# Nanobody substitutions against an Aspergillus thioredoxin-like protein

The target is a thioredoxin-like protein from Aspergillus: MPCIPIEDPDQFQDLIGRPEPTIIHFFDGESGDPGPELGLLLNEDHPGGETTTFCADMSAIDIGRDLGQLPMTVLYRDGEEVDDAEAGDMGKFLELCERATEE

The starting nanobody, numbered sequentially rather than by an antibody scheme: EVQLVESGGGLVQAGGFLRLSCELRGSTIEGYAFAWFRQAPGKEREFVAGMGRGTVYAEFVKGRFTISRDNAKSTVYLQMSSLKPEDTAIYFCARINFLYRGGYPGALLYWGRGTQVTVSS

The predicted pose of the binder on its target:
């Protein structure tokens, strides 16, 4: 996976509770389609630093929230959802990633 | 200094073909993700195609456009076919640096200045 998997609900809560922005890509691992968003991600060396998106397989963990239709990408800050990108909205996905860097 | 220079735009008849080029100057293209966006007058800029670990296409262009690259020329391409008047727009390429900073992901996008594509009926 070209993302850092979230493996349990406590890890999820710790990540979104940070003052730093966190981008999480949610998908249904049982569907077999994690979405096109991961097609842009690189899991190898990147000039200027590493590129990492967290991902959560909603068939494997329960975070106590109905996220609607999967996959989707959510930007979190201080425990709150700031914004999200619907499945396949690659422009919004990249905008969220850019906003996470602009802090 | 990294610079992205788009070329290959112009006026073409509906049903026609164009190949857009995005040359990176001051950098190689290995290890980066890339995207093409477009913006028509009075509309928001919208994603067209991307290339990273794989390729991704917006629903409206899938099957008509192909993104590719030539590492030796430090160039990313958008091959457009079956062009329609609604494809008329300024097309921008972007290099995408996905970043990890302080335990959270992000991205920096480096934009070209764009190239005009006009499709006549």
């Amino acid at each position: 996976m070209p993302c850092i998997p979230i493996e349990d609900p406590d890890q999820f809560q710790d990540l979104i509770g940070r003052p730093e922005p966190t981008i999480i890509h949610f998908f249904d691992g049982e569907s077999g389609d994690p979405g096109p968003e991961l097609g842009l991600l690189l899991n190898e060396d990147h000039p200027g630093g590493e590129t990492t998106t967290f991902c959560a397989d909603m068939s494997a963990i329960d975070i106590g929230r109905d996220l609607g239709q999967l996959p989707m990408t959510v930007l979190y800050r201080d425990g709150e959802e700031v914004d999200d990108a619907e499945a396949g909205d690659m422009g919004k996905f990249l905008e969220l990633c850019e906003r996470a860097t602009e802090e | 200094e990294v610079q992205l220079v788009e070329s290959g735009g112009g006026l073409v008849q509906a049903g026609g073909f164009l190949r857009l080029s995005c040359e990176l100057r001051g950098s190689t293209i290995e290890g980066y993700a890339f995207a093409w966006f477009r913006q028509a007058p009075g509309k928001e800029r919208e994603f067209v195609a991307g290339m990273g670990r794989g390729t991704v296409y917006a629903e409206f262009v899938k099957g008509r456009f192909t993104i590719s690259r030539d590492n030796a020329k430090s160039t990313v391409y958008l091959q457009m076919s079956s062009l329609k008047p609604e494809d008329t727009a300024i097309y921008f390429c972007a290099r995408i640096n996905f970043l990890y900073r302080g335990g959270y992901p992000g991205a920096l996008l480096y934009w070209g200045r764009g190239t005009q594509v006009t499709v006549s009926s």

All structures here were predicted, and every binding outcome was inferred from them rather than measured.

## CDR2 and the middle of CDR3

When G52Q and Y100E were introduced into the starting design, the predicted verdict for binding was impairment. In CDR2, Q52 reached further than glycine, hydrogen-bonding to the backbone of target L42 and N43, but binder R53 and G54 lost their backbone bonds to target G39. In CDR3, E100 kept the tyrosine's contact with target T52 and lost E50, possibly through charge repulsion.

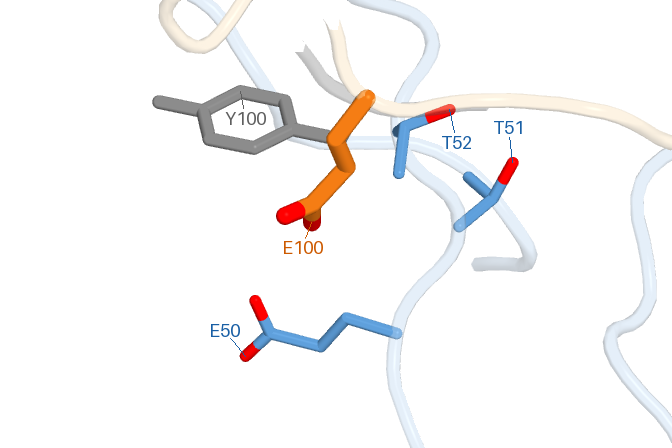
Y100E beside target E50, T51 and T52, with the old side chain gray, the new one orange and the target blue. The close-ups each come from a single predicted structure, whose polar contacts are dashed; a bond that most other predictions lack is treated as absent in the text.

F98G with L108F rendered the binder far less potent in the prediction, with no reliable bound structure. F98 had rested on target L40, L41 and L94, and L108 on T101. Glycine leaves nothing to cover those leucines, a plausible cost, though the bulkier F108 may also have mattered.

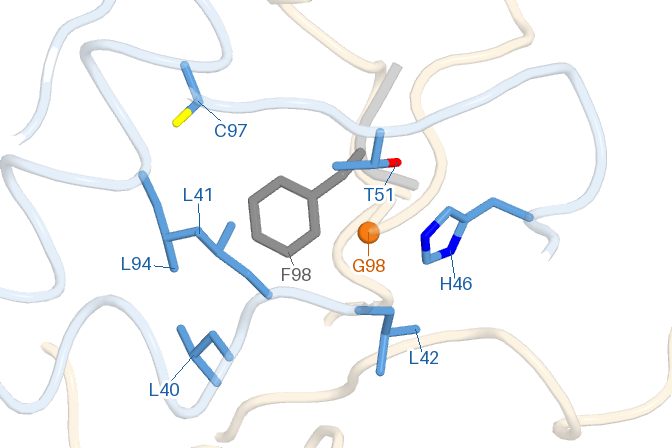
F98G overlaid on the earlier pose, near target L40, L41 and L94.

For N97D with G103R, the computed binding outlook was neutral. Binder position 97 made no consistent contact either way. R103 gave up glycine's backbone bond to target R18 and only grazed T52 and F54. Some packing was lost nearby, perhaps offset by a new backbone bond between binder G31 and target G48.

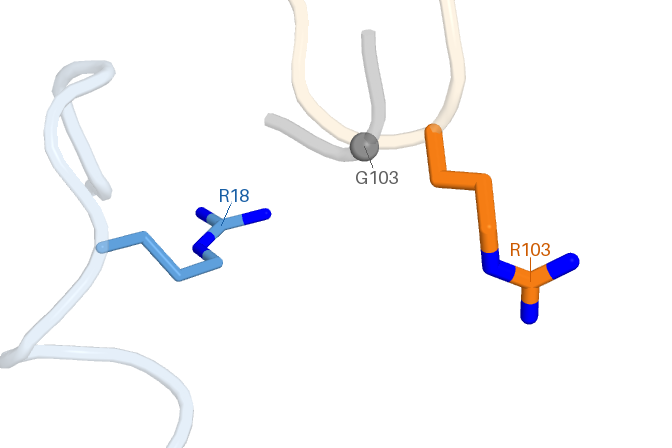
G103R with target R18.

Consider R53L with P105L. Relative to the starting design, predicted affinity rose greatly, making this mutant the current lead. L53 kept the backbone bond to target G39 and added packing on P2 and G39. P105 had touched target I23 and T52 through F54, whereas L105 met I23, L41, T53, F93 and C97. Leucine's longer, flexible side chain seems well suited to that largely hydrophobic pocket.

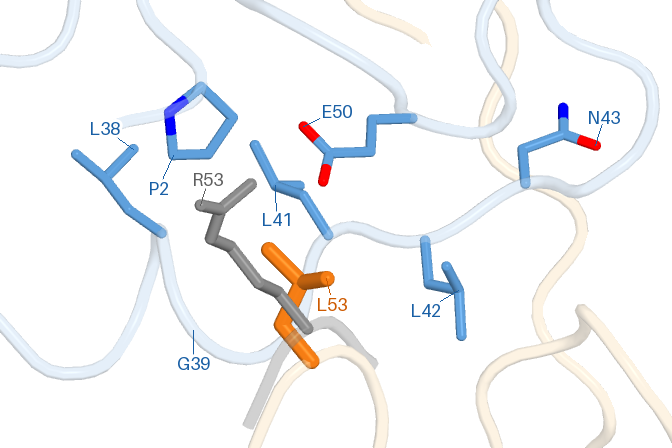
R53L among target P2, G39, L41 and N43.

With L53V and F98L added, the modelled verdict was severe impairment. V53 retained the G39 backbone bond but traded packing on target P2 and G39 for L42. F98 had spanned target L40, L41, T51, F93 and L94, while L98 reached only L41, suggesting that this patch needs a broad ring.

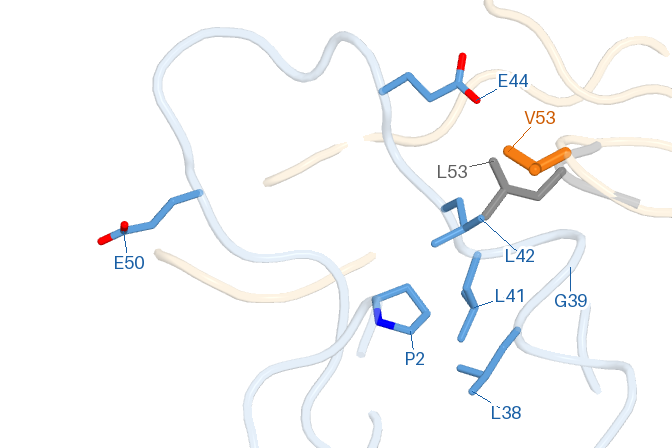
L53V near target P2, G39 and L42.

## The far end of CDR3 and the neighbouring loops

G103Y and L109F left the binder far less potent by prediction, and it could not be placed convincingly. In the current lead, G103 bonded backbone to backbone with target F54, and L109 lay against E98. Either new ring might have crowded its site.

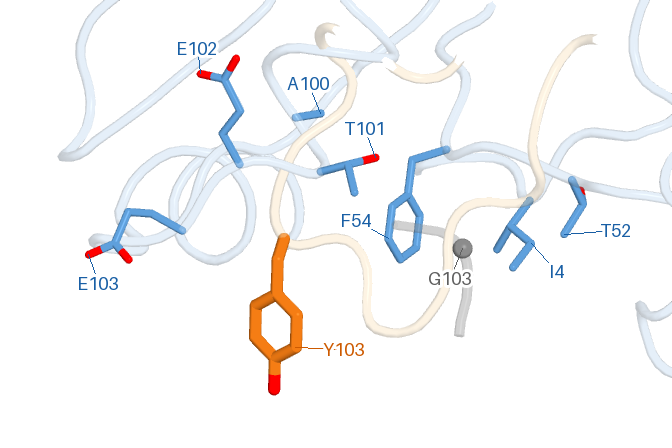
G103Y overlaid on the earlier pose, near target T52 and F54.

The predicted outlook for G50S with A107S was strongly negative, without a dependable complex. G50 in CDR2 had just brushed target L40. A107 had packed on target C97 while its backbone bonded to C97 and T101. Even small hydroxyl groups can be costly in snug, water-poor spaces, which might apply at either position.

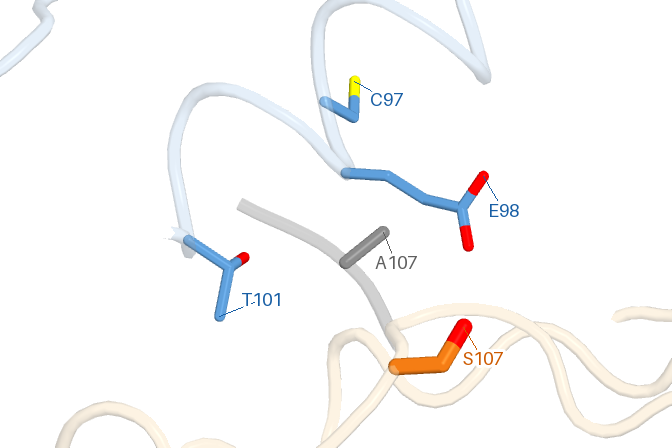
A107S overlaid on the earlier pose, beside target C97, E98 and T101.

Next came A33N with L108F. Against the current lead, computed affinity fell sharply, and the binding mode became uncertain. A33 in CDR1 had lightly touched target L40, an awkward neighbour for a polar amide. L108F, beside target T101, had now appeared in two poor mutants, making it suspect, although it was never tested alone.

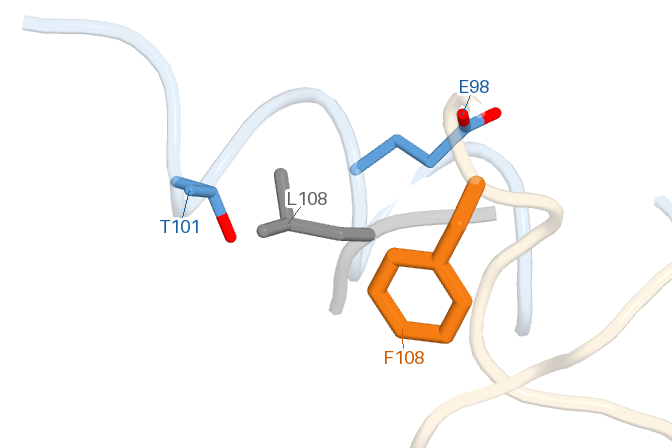
L108F overlaid on the earlier pose, beside target E98 and T101.

When Y100L and G106E were introduced, the prediction was major impairment, with no trustworthy pose. Y100 had packed on target H46 and T52. G106 had skimmed target C97, A100 and T101, where a long, charged side chain may have been hard to accommodate.

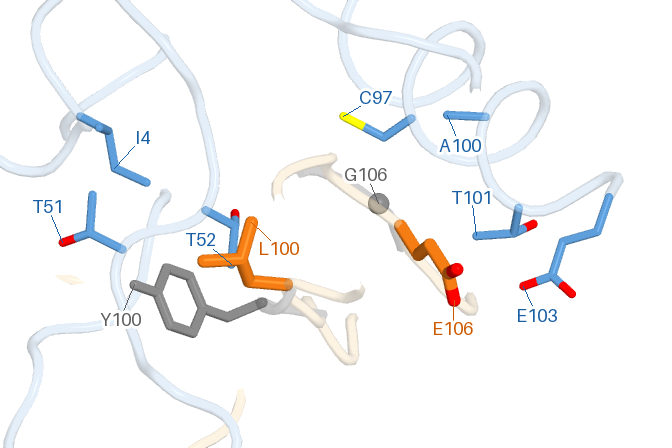
Y100L and G106E near target T52, C97, A100 and T101.

L53R with Y100G rendered the binder more potent in the model, and this mutant became the current lead. The restored R53 packed on target P2, L38, G39, L41 and N43, bonded to the backbones of G39 and L41, and hydrogen-bonded to N43. G100 lost the tyrosine's contacts, while binder G103 gained a backbone bond to target T52, perhaps because the loop could settle differently. With arginine back, the earlier gain looked more attributable to P105L.

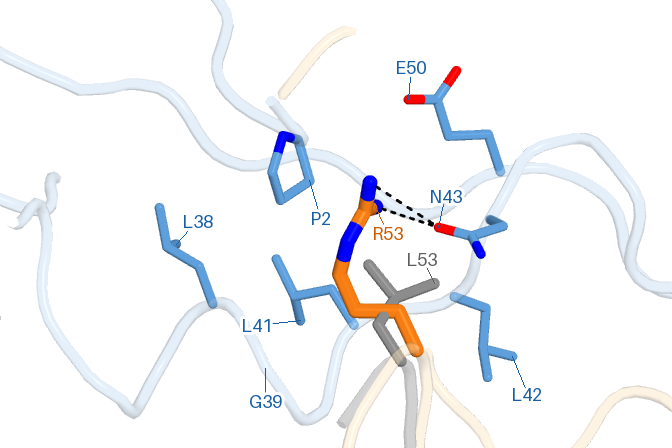
L53R among target P2, L38, G39, L41 and N43.

## CDR3 against the target's last helix and nearby strand

For I96D with L99N, the modelled outlook was very poor, and no credible complex emerged. I96 had packed on target L94, and L99 on T101. Both substitutions replaced hydrocarbon with polar groups, and burying aspartate against a leucine would probably be especially costly.

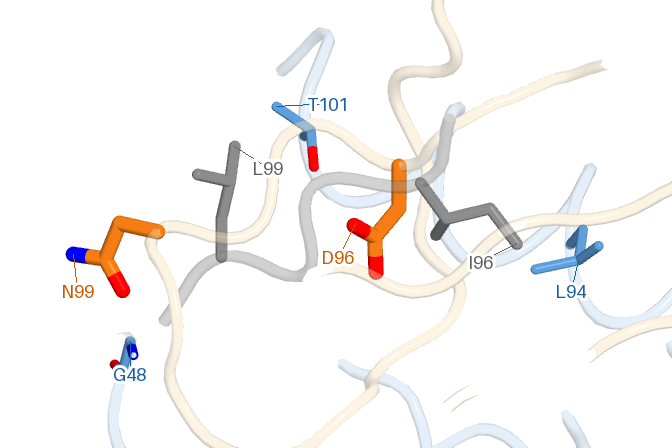
I96D and L99N overlaid on the earlier pose, near target L94 and T101.

Take G106S with L108N. Predicted affinity was neither clearly raised nor lowered, so the current lead stayed. S106 turned glycine's glancing contact into packing on target A100 and T101, plus a hydrogen bond to T101. N108 largely let go of T101, so gains and losses may have cancelled.

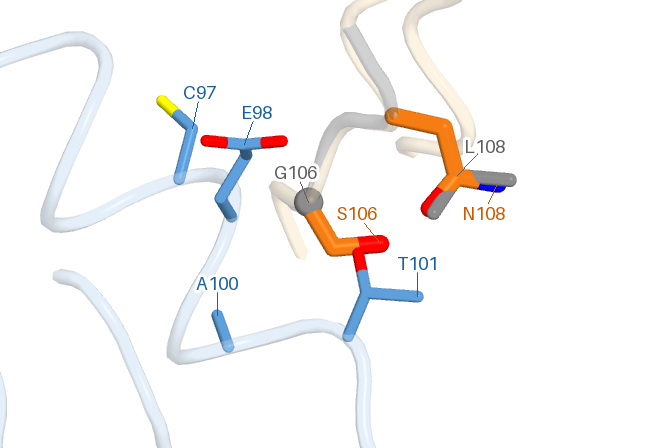
G106S and L108N beside target C97, E98, A100 and T101.

With F98M and G103Q introduced, the computed verdict was impairment. M98 held target T51 but lost L40, L41 and L94, again suggesting the ring's value. Q103 packed on target F54 but lost glycine's backbone bonds to T52 and F54. Binder Y104 also slipped off target L15 and F54.

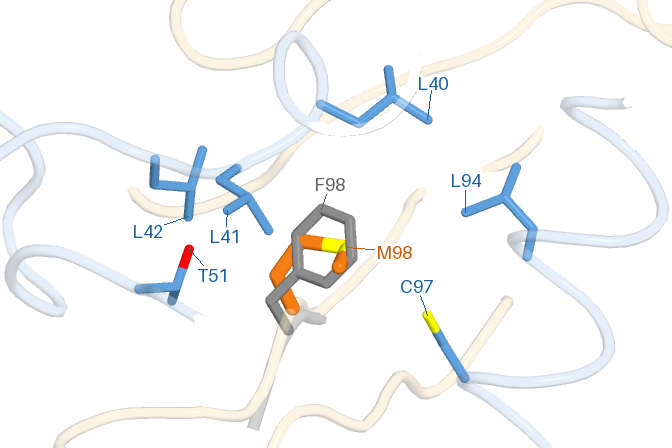
F98M near target L40, L41, T51 and L94.

I96H with Y104F made the binder far less potent in the prediction, leaving its placement unresolved. Histidine put a polar ring where isoleucine had met target L94. Y104 had packed on target L15, R18 and F54, and phenylalanine removes only its hydroxyl. The earlier contacts show no role for that group, so position 96 is the likelier explanation, though unproven.

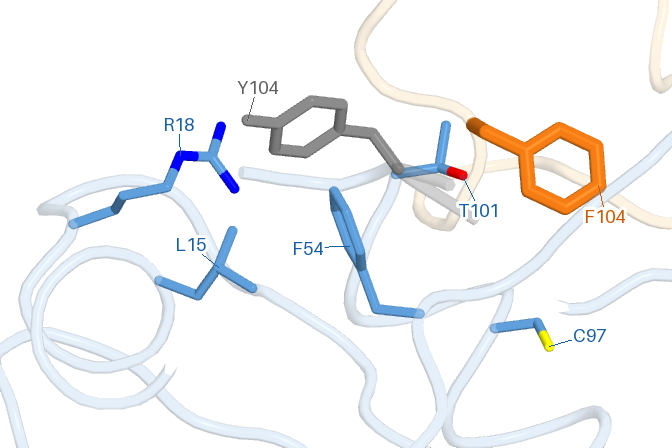
Y104F overlaid on the earlier pose, near target L15, R18 and F54.

The expected outlook for R101T with A107Y was strongly negative, with no well-supported pose. Binder R101 had hydrogen-bonded to the backbone of target G48, probably beyond threonine's reach. Tyrosine is also much larger than A107, whose backbone had been held close against target C97 and T101.

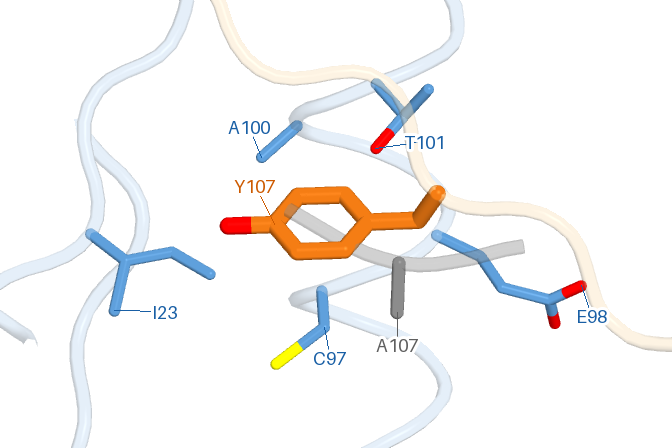
A107Y overlaid on the earlier pose, near target C97, E98 and T101.

Consider I96V with G102P. Relative to the current lead, predicted affinity was lowered. V96 still packed on target L94, and P102, like glycine, only brushed I4 and T52. However, neighbouring binder G103 lost its backbone bond to target F54, suggesting that proline constrained the loop unfavorably.

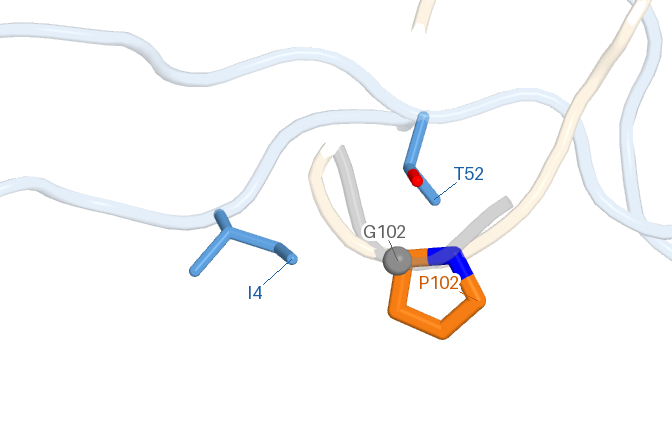
G102P beside target I4 and T52.

## What this target wants

The best design overall came from the L53R and Y100G mutant. It differed from the start only by Y100G and P105L, and was predicted to bind far better, with a confidently modelled interface.

Its sequence: EVQLVESGGGLVQAGGFLRLSCELRGSTIEGYAFAWFRQAPGKEREFVAGMGRGTVYAEFVKGRFTISRDNAKSTVYLQMSSLKPEDTAIYFCARINFLGRGGYLGALLYWGRGTQVTVSS

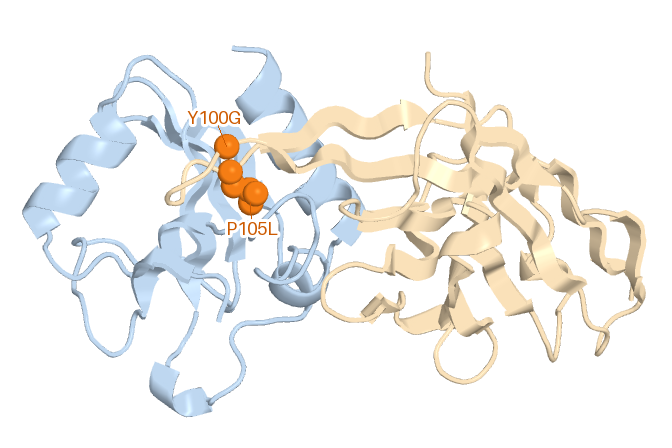
The final complex, with the target pale blue, the binder pale orange and side chains that differ from the start as orange spheres.

Since substitutions came in pairs, individual roles remain inferences. The predictions favor a hydrophobic core in CDR3: leucine at 105 in the pocket around target I23, L41, F93 and C97, phenylalanine at 98 across target L40, L41 and L94, and isoleucine at 96 on L94. Binder F37, F47 and V56 extend that cover around target M90 and G91, while Y104 covers target L15 and F54.

They also favor close backbone pairing: binder R53 and G54 with target G39, G103 with T52 and F54, and A107 with C97 and T101. Arginine at 53 adds side-chain reach, while glycines at 100, 102 and 103 and alanine at 107 appear to let the loop lie close. Serine at 106 and asparagine at 108 were tolerated together.

The predictions argue against losing the ring at 98, placing polar groups at 96, enlarging 107, and introducing proline at 102, glutamate at 106 or phenylalanine at 108.